The target is the DNA-binding domain of a methylated-DNA-[protein]-cysteine S-methyltransferase from Flavobacteriaceae, a family that repairs DNA by moving alkyl groups from damaged bases onto one of its own cysteines. The binder is an 80-residue minibinder. Structures and outcomes here are all computed, not measured: they are what a structure prediction model leads us to expect, and real binding may differ.

Target sequence: MKSPKIVAVPEKMQKYYGTGSMLHPEIGMVEEAIALVPFGKVITIDTLARALAQTYGADVTCPLRIGNHLKRLSKTASQLPFWRVVRTDGYLIKFDNWEYWATVLAKEGFVLKFTKSNQVKVGMQSHQLFQFSIGGADH
Starting binder, the first template: MEKAIKIAKEIIEELSEFDPDLSMGFGREYMEEILQNAKEIAKAVGMEKEYKERIKGEPTIGDVLDFARELLKELEKRAQ

Modelled complex:
Amino acid sequence: MKSPKIVAVPEKMQKYYGTGSMLHPEIGMVEEAIALVPFGKVITIDTLARALAQTYGADVTCPLRIGNHLKRLSKTASQLPFWRVVRTDGYLIKFDNWEYWATVLAKEGFVLKFTKSNQVKVGMQSHQLFQFSIGGADH
Amino acid sequence: MEKAIKIAKEIIEELSEFDPDLSMGFGREYMEEILQNAKEIAKAVGMEKEYKERIKGEPTIGDVLDFARELLKELEKRAQ
Repeated sequence: MKSPKIVAVPEKMQKYYGTGSMLHPEIGMVEEAIALVPFGKVITIDTLARALAQTYGADVTCPLRIGNHLKRLSKTASQLPFWRVVRTDGYLIKFDNWEYWATVLAKEGFVLKFTKSNQVKVGMQSHQLFQFSIGGADH
Repeated sequence: MEKAIKIAKEIIEELSEFDPDLSMGFGREYMEEILQNAKEIAKAVGMEKEYKERIKGEPTIGDVLDFARELLKELEKRAQ
């Protein structure tokens, strides 16, 4: 596995991502993080991006590269919970077979709202949002 | 024209690292700026109608890549 690539936020992106450093995450970093998201909880791309940046010492993480890795996991039939990651605006990510993953989230207890544009808004109460813990489980 | 060629090449380089099936919506404002840049270049070379026909609704990265490659071909043709 190659080392993570940390680059300066390109000048054209700085208006949106700031002037610091950007993590280009490897798929294994995404895998390790999402493996922690249990049944009945979801995480947004922004929260995942911030957690990865903090863990690997960057200011931000590219959300598109996270999305790329999640799509790859969905296509390779990964058992890791890629379906528990949602867009920052709360919509279900449109993986292949996204209708199935919507039913999985409904069975996990999430309220879903289907829109006219075939998007699915995932209702998220505070207890359904995953938060990373440093140092493992609380005692 | 050189500026437009550089921008078209940058769009292609940046987007080529991503799954072409991803929605441009993942990048939100950043990807909206990429779309606006492609539109401005298309307008400059008389391809604004093609832009509107191909880049509609919620475009994917692949949609934008395909169009940007056509823009670059046209720009390079005019630079000869």

The site on the target mixes charge with greasy surface. One helix offers Lys12, Met13, Lys15, Tyr16 and Tyr17. Nearby lie Ile45, Pro63, Leu64, Gly67 and Ile93, with Arg65, Asn68, Lys71, Lys75 and Arg87 around them. In the starting model, the binder brings acids from its first helix (Glu14 to the target's Lys12, Glu17 to Arg65), then a loop with Phe18, Asp19, Asp21, Leu22 and Phe26, then a second helix with Tyr30, Met31 and Glu33. Glu58, in a later loop, reaches the target's Arg87 and Gln119.

Binder Glu29 sits in the loop just before helix 2, its side chain lying against the target's Tyr16. I'm tempted to drop E29L from the panel. Would that mean missing a better binder? No; the variant is predicted to bind about as well as the template, which stays unchanged. Leu29 still rests on Tyr16. The inference is that this contact doesn't depend on the acid's charge.

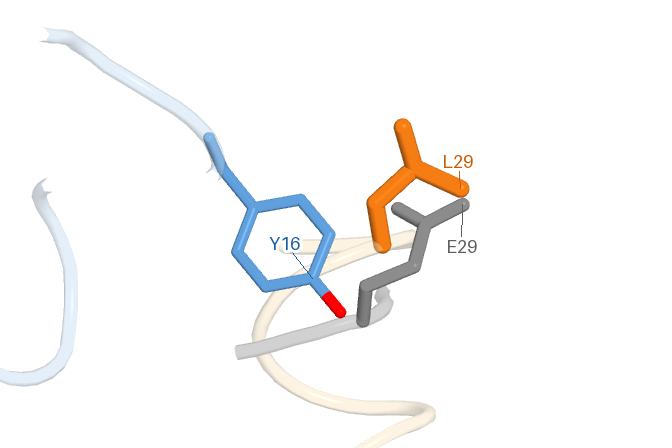
Close-up of E29L, with the old side chain in gray, the new one in orange and the target's Tyr16 in blue. Only one of the repeated predictions is pictured each time, with dashes for its possible hydrogen bonds; the description keeps to bonds found in a majority of the models.

Binder Phe18, at the end of helix 1, lies over the target's Leu64 and Arg65. Any binding penalty from F18A? Yes, a penalty is predicted, and the template stands. The model no longer settles on a placement for the binder, so there are no new contacts to read. A likely reason is size: alanine is too small to cover what the phenyl ring covered.

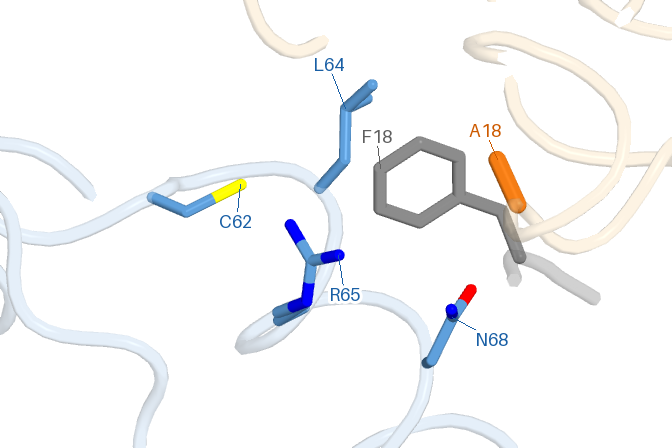
Close-up of F18A, with the target's Cys62, Leu64, Arg65 and Asn68.

Binder Gly27 is in the same loop as Phe26 and makes only marginal contact with the target's Tyr17 and Leu64. Is G27S deleterious to binding of the target? No; it is predicted to be advantageous, and the template now carries Ser27. The serine hydrogen-bonds to Tyr17 and lies against Leu64. Elsewhere, the backbone of binder Glu17 gains a hydrogen bond to the target's Asn68, and Phe26 reaches Arg87. Probably the small hydroxyl gives Tyr17 a polar partner that glycine cannot offer.

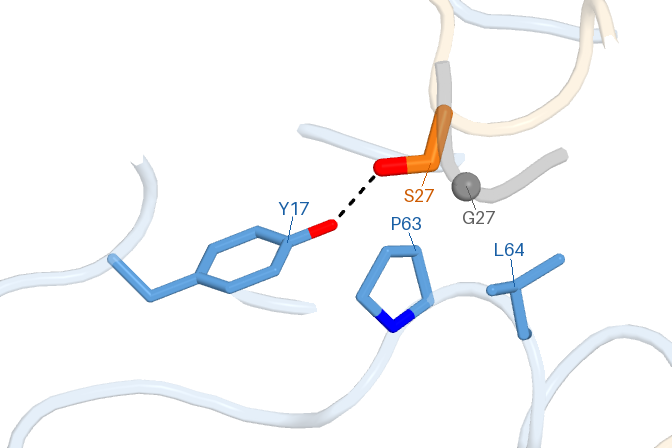
Close-up of G27S, with the target's Tyr17, Pro63 and Leu64.

Back to position 29, now beside Ser27. Glu29 touches the target's Tyr16 with its side chain and hydrogen-bonds to it through its backbone. Suppose E29G is crossed off the list: is a better binder lost? Yes, so keep it; the variant is predicted to bind better, and Gly29 joins Ser27 in the template. The backbone hydrogen bond survives without the side chain. Nearby, binder Asp21 now touches the target's Lys71, and Arg28 pairs with Asp89 while sitting close to the like-charged Arg87. It seems the side chain at 29 is dispensable, though the contacts don't settle why losing it helps.

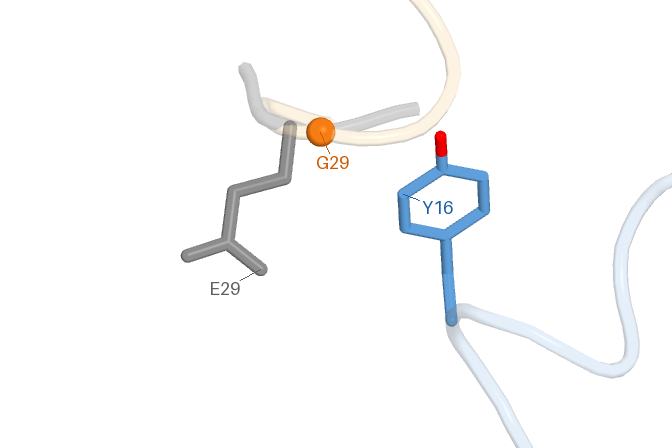
Close-up of E29G, with the target's Tyr16.

Binder Asp19 has a backbone hydrogen bond to the target's Asn68, contacts with Asn68 and Lys71, and a salt bridge to Lys75. Does D19E, which keeps the charge and adds one carbon, carry a binding penalty? Yes, and a large one is predicted; the template keeps Asp19. The variant finds no settled position on the target. Since the charge is unchanged, the added length is the likely problem.

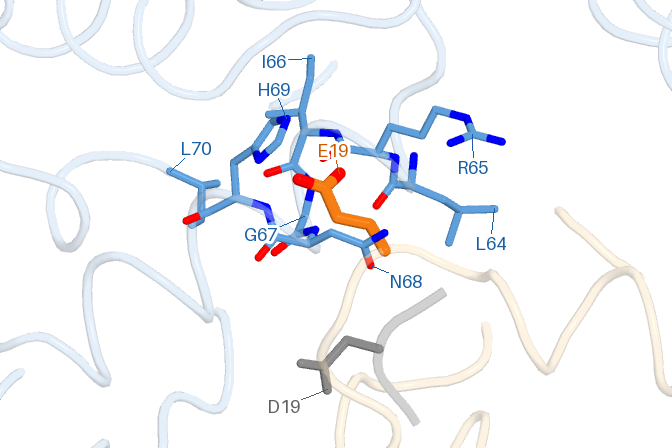
Close-up of D19E, the variant laid onto the earlier design's pose, with the target's Leu64, Arg65, Ile66, Gly67, Asn68, His69 and Leu70.

Binder Phe26 reaches into a largely nonpolar patch of the target: Ile45, Leu64, Gly67 and Ile93, with Arg87 at its side. Is F26Y, which adds a single hydroxyl, deleterious to binding? Yes, deleterious, and by a wide margin in the prediction, so Phe26 stays. Tyr26 touches all the same residues, yet other contacts shift: binder Glu10 loses its salt bridge to the target's Lys12, and Phe18 moves off Cys62. A plausible reading is that the extra polar group is poorly accommodated here.

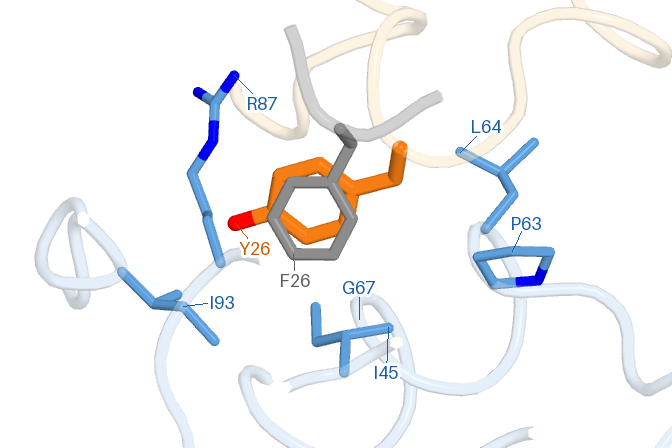
Close-up of F26Y, with the target's Ile45, Pro63, Leu64, Gly67, Arg87 and Ile93.

Binder Glu33, on helix 2, hydrogen-bonds to the target's Tyr16 and lies against it. Could E33Y be left out without missing a better binder? It could; binding is predicted to decline, and the template is unchanged. Tyr33 leaves Tyr16 and covers the target's Lys12 and Met13 instead, while binder Glu10 loses its salt bridge to Lys12 and Glu14 its packing there. The likely cost is trading a compact acid for a bulky, uncharged ring beside a lysine.

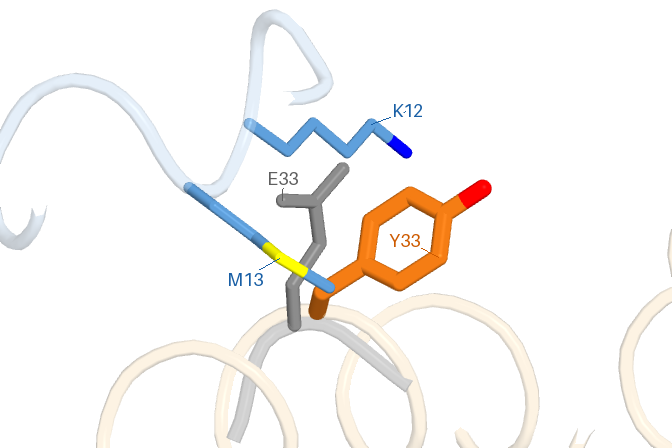
Close-up of E33Y, the old binder laid onto the new pose, with the target's Lys12 and Met13.

Next, two loop edits at once: L22E/S27N. Binder Leu22 covers the target's Leu64, Gly67 and Lys71; Ser27 hydrogen-bonds to Tyr17 and touches Leu64. Any binding penalty from the pair? Yes, a large one is predicted, and neither edit is kept. The model gives no dependable placement for the variant. A charged side chain in place of Leu22's greasy one may well be costly, but Asn27 could be to blame too, and this variant can't separate them.

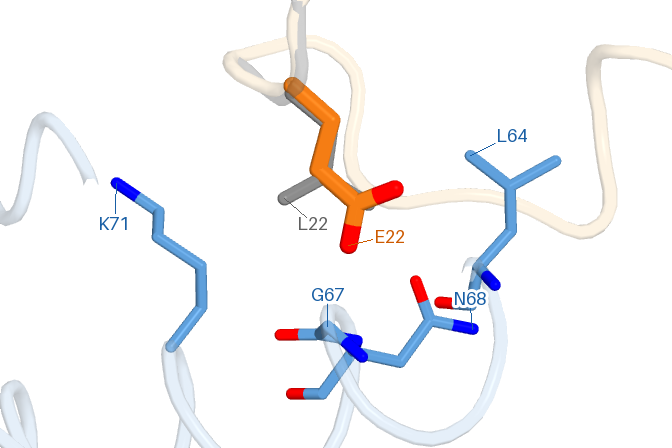
Close-up of L22E, the variant laid onto the earlier design's pose, with the target's Leu64, Gly67, Asn68 and Lys71.

Binder Glu14, on helix 1, lies along the target's Lys12 and forms a salt bridge with it. Is E14R deleterious to binding of the target? Yes, strongly so by prediction; the template keeps Glu14. Arg14 still lies against Lys12, but the salt bridge is gone. The probable reason is plain electrostatics: two positive side chains now meet where opposite charges did.

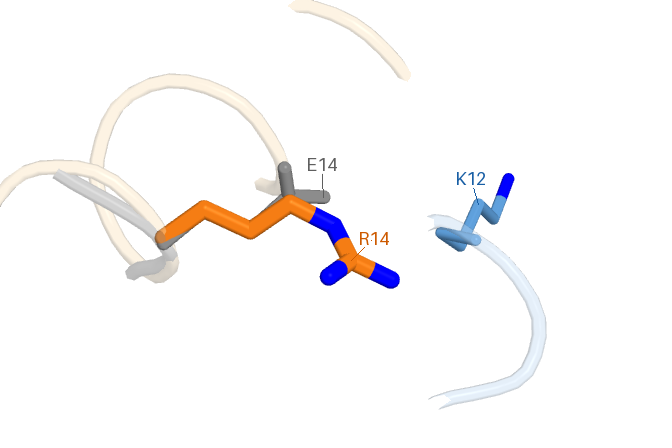
Close-up of E14R, with the target's Lys12.

E10D/F26N changes two separate places. Binder Glu10, on helix 1, touches the target's Lys12 and pairs with its charge; Phe26 fills the patch described above. I'm tempted to drop this variant too. Would a better binder go with it? No, drop it; a large decline is predicted, and the template holds. The modelled binder has no reliable seat on the target. Asparagine is smaller and more polar than phenylalanine, a likely handicap in that patch, while the share owed to the shorter acid at 10 stays unknown.

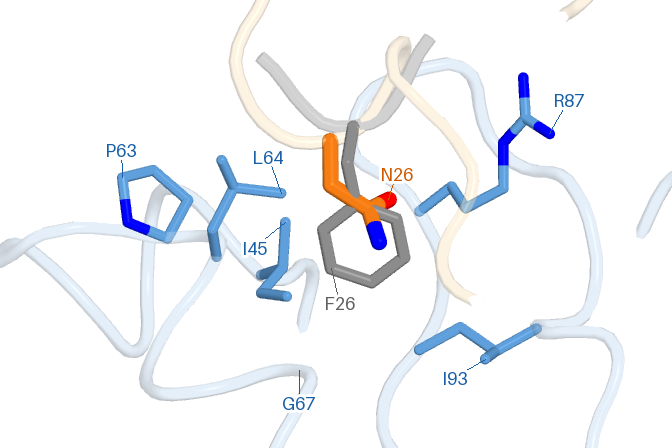
Close-up of F26N, with the target's Ile45, Pro63, Leu64, Gly67, Arg87 and Ile93.

E14D/F18Y makes two conservative edits. Binder Glu14 has its salt bridge and packing with the target's Lys12; Phe18 touches Cys62, Leu64 and Arg65. Any binding penalty? None, and no bonus either: the variant is predicted to match the template, which is retained. Asp14 keeps both contacts with Lys12, and Tyr18 keeps Leu64 while giving up Cys62 and Arg65. The inference is that an acid at 14 and an aromatic ring at 18 preserve what matters, although one edit could be masking the other.

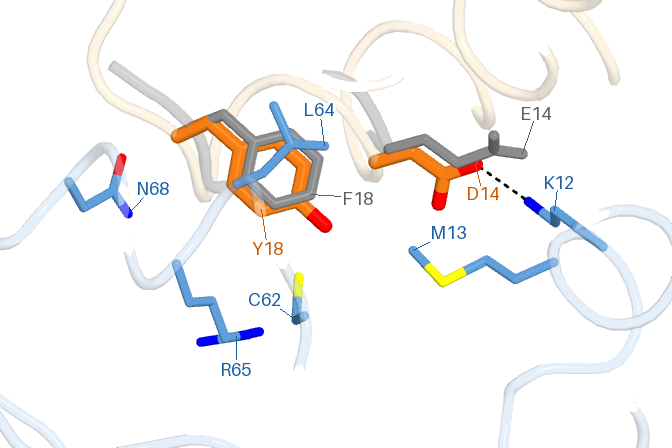
Close-up of F18Y and E14D, with the target's Lys12, Met13, Cys62, Leu64, Arg65 and Asn68.

E14R/F18M alters the same two positions, which make the same contacts in the template as before. Is this pair deleterious to binding? Yes, severely, according to the prediction, and the template stays put. No stable arrangement on the target emerges. E14R alone is already predicted to be very costly, so the repulsion expected near the target's Lys12 may be enough to explain the drop; nothing firm can be said about methionine at 18.

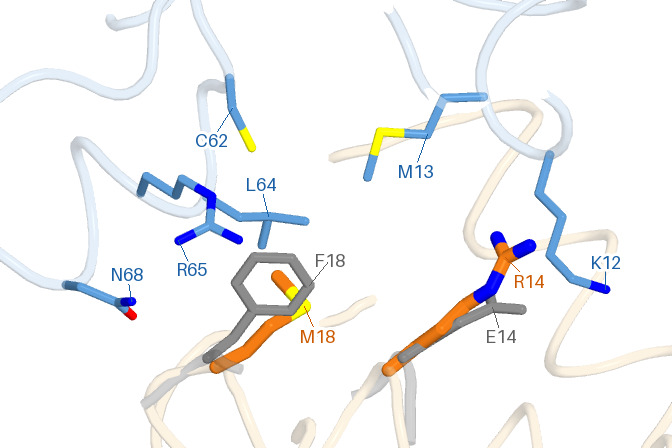
Close-up of F18M and E14R, the variant laid onto the earlier design's pose, with the target's Lys12, Met13, Cys62, Leu64, Arg65 and Asn68.

E14Q/E58M removes two acids. Binder Glu14 pairs with the target's Lys12. Glu58 forms a salt bridge with Arg87 and a hydrogen bond to Gln119, despite lying near the like-charged Asp89. Would striking this variant from the panel forfeit a better binder? No; binding is predicted to fall sharply, and both glutamates stay. Gln14 still touches Lys12 and Met58 touches Arg87, but both salt bridges disappear. Losing negative charge opposite positive residues is the likely cause, with the blame undivided between the two edits.

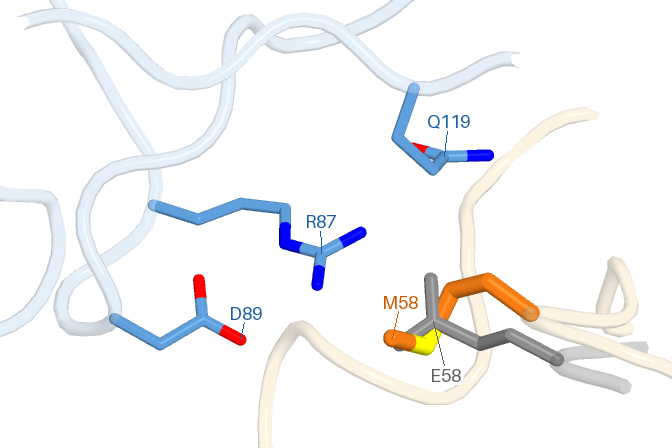
Close-up of E58M, with the target's Arg87, Asp89 and Gln119.

M31L/R54K pairs a contact residue with a distant one. Binder Met31, on helix 2, rests on the target's Leu64; Arg54, on helix 3, has no lasting contact with the target. Any binding penalty? None; it's a bonus in the prediction, and both edits enter the template alongside Ser27 and Gly29. Leu31 still rests on Leu64, Lys54 still touches nothing steadily, and binder Tyr30 gains contact with the target's Tyr17. Against that, Phe18 leaves Cys62 and Arg28 loses Asp89. The contacts don't explain the gain, and the two edits can't be credited separately.

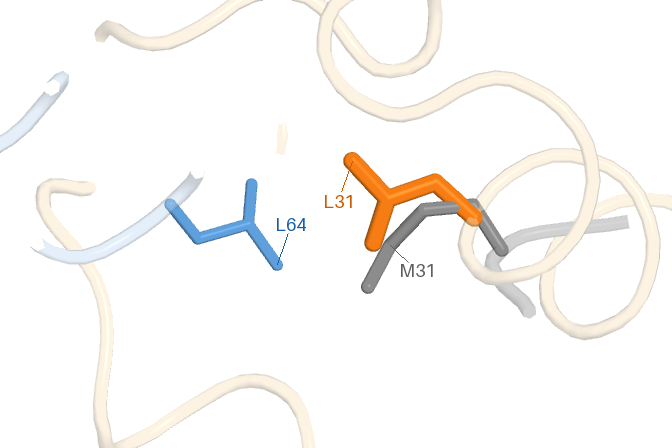
Close-up of M31L, with the target's Leu64.

In this template binder Glu58 keeps its salt bridge to the target's Arg87, near Asp89. Is E58D, which shortens the acid by one carbon, deleterious? Yes, it is predicted to weaken binding, and Glu58 remains. Asp58 still pairs with Arg87 and now touches Gln119, so the contact list alone doesn't account for the loss. Perhaps the shorter side chain suits this spot less well.

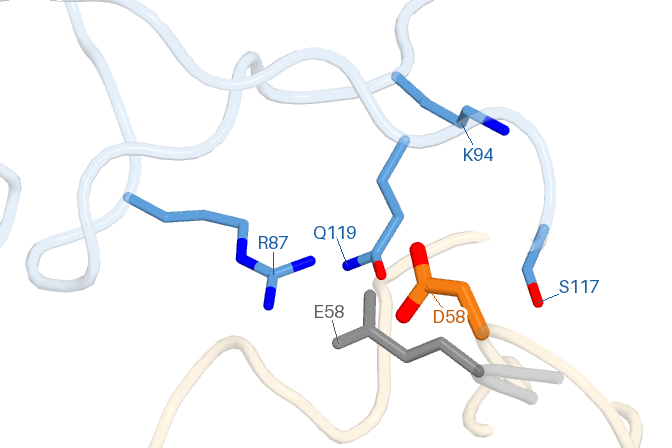
Close-up of E58D, with the target's Arg87, Lys94, Ser117 and Gln119.

Binder Ile61, on helix 4, only grazes the target's Leu64. If I61L never reaches the panel, is a better binder missed? No; it is predicted to bind about the same, and the template keeps Ile61. Leu61 has no steady contact with the target, while binder Phe18 picks up Cys62 and Arg65 and Glu10 touches Lys12. Exchanging one greasy side chain for another of equal size at the margin probably changes little.

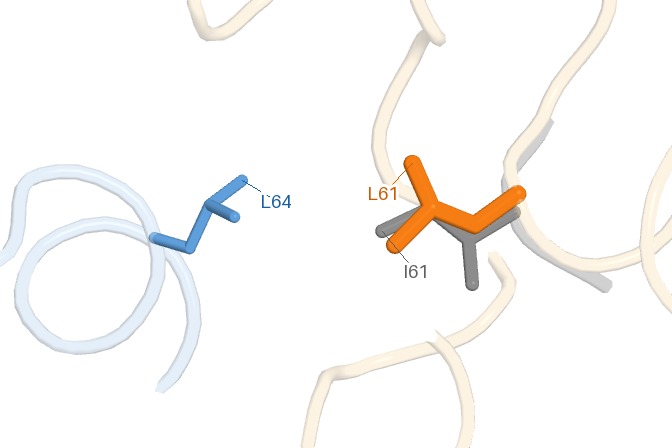
Close-up of I61L, with the target's Leu64.

Binder Tyr30, on helix 2, touches four target residues: Met13, Tyr16, Tyr17 and Leu64. Any binding penalty from Y30V? Yes, a heavy one is predicted, and Tyr30 stays. Val30 still meets Tyr16 and Tyr17 but no longer Met13 or Leu64, and binder Asp21 loses its contact with Lys71. The simplest inference is size: valine is too small to span the surface the tyrosine covers.

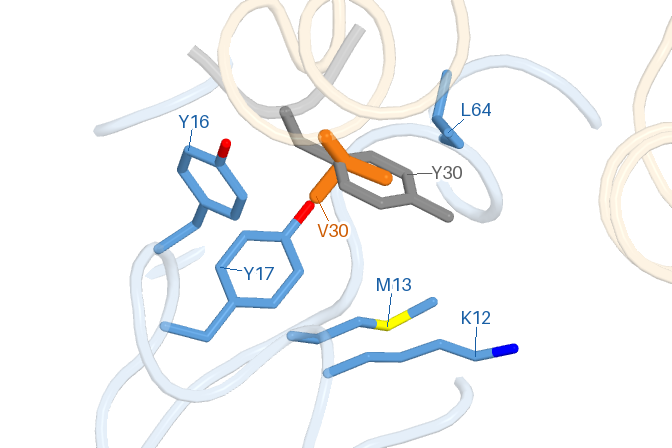
Close-up of Y30V, with the target's Lys12, Met13, Tyr16, Tyr17 and Leu64.

Binder Phe26 now touches the target's Pro63 as well as Ile45, Leu64, Gly67, Arg87 and Ile93. Is F26D deleterious to binding of the target? Yes, and the predicted loss is large; the template is untouched. Asp26 hydrogen-bonds to Thr88, including its backbone, and keeps only Ile45 from the old set. Those new polar contacts evidently don't compensate in the model, probably because a small charged group replaces a large nonpolar ring.

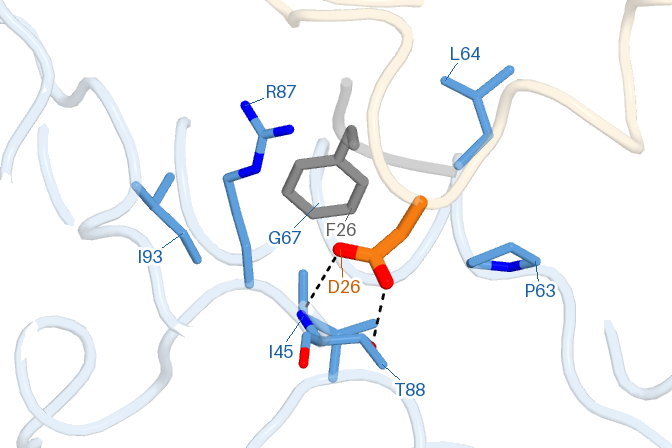
Close-up of F26D, with the target's Ile45, Pro63, Leu64, Gly67, Arg87, Thr88 and Ile93.

M24V/E58D returns to the shorter acid at 58 and adds an edit at binder Met24, a loop residue with no steady target contact. Glu58 again pairs with the target's Arg87. Can this variant be dropped without missing a better binder? Yes, drop it; binding is predicted to decline, and neither edit is adopted. Val24 touches nothing steadily, and Asp58 pairs with Arg87 and touches Gln119, just as it does alone. E58D by itself is also predicted to weaken binding, so it may account for the result, with no sign that Val24 offsets it.

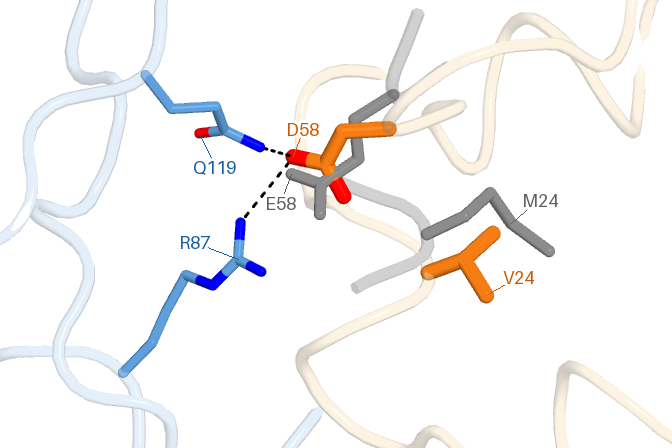
Close-up of E58D and M24V, with the target's Arg87 and Gln119.

The best design overall is therefore the template carrying G27S, E29G, M31L and R54K, predicted to bind far better than the starting binder.

Final binder sequence: MEKAIKIAKEIIEELSEFDPDLSMGFSRGYLEEILQNAKEIAKAVGMEKEYKEKIKGEPTIGDVLDFARELLKELEKRAQ

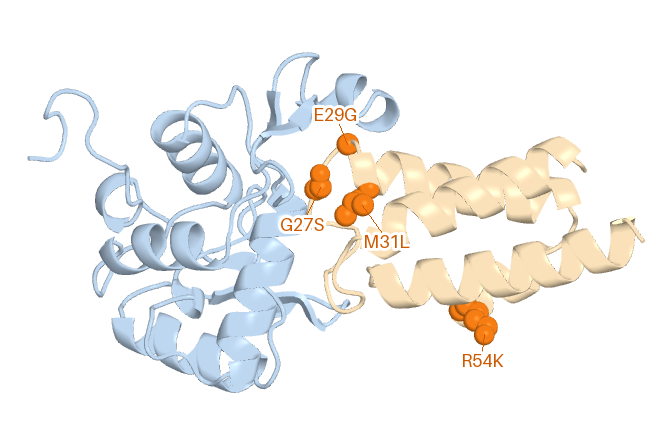
The whole final complex, with the target in pale blue, the binder in pale orange and the side chains that differ from the start as orange spheres.

What, then, does this target want from a binder? The predictions favor a large, purely nonpolar ring at binder position 26, set among the target's Ile45, Pro63, Leu64, Gly67 and Ile93. Tyrosine and aspartate each fail there alone, and asparagine fails in a pair. They also favor Tyr30 across Met13, Tyr16, Tyr17 and Leu64, and an aromatic at 18 over Leu64: alanine is too little, while tyrosine is tolerated alongside E14D.

Around that core, the target's positive residues call for acids. Position 14 wants a negative charge facing Lys12; arginine is to be avoided, and glutamine looks poor, though it was tried only with E58M. Length matters as well as charge: aspartate suits 19, near Asn68 and Lys71, where glutamate does not, and glutamate suits 58, opposite Arg87, better than aspartate. Glu33 is preferred to tyrosine beside Tyr16.

In the loop, a small hydroxyl at 27 is favored for Tyr17, and glycine at 29 is enough, since the backbone makes the hydrogen bond to Tyr16. Leu22 seems worth keeping over Leu64 and Gly67, though its replacement was tried only together with S27N. Leucine at 31 and lysine at 54 are favored as a pair, with their separate shares unknown. Position 61 accepts isoleucine or leucine alike. Above all, the predictions advise against polar groups at 26, positive charge facing Lys12, and small side chains where Phe18 and Tyr30 provide cover.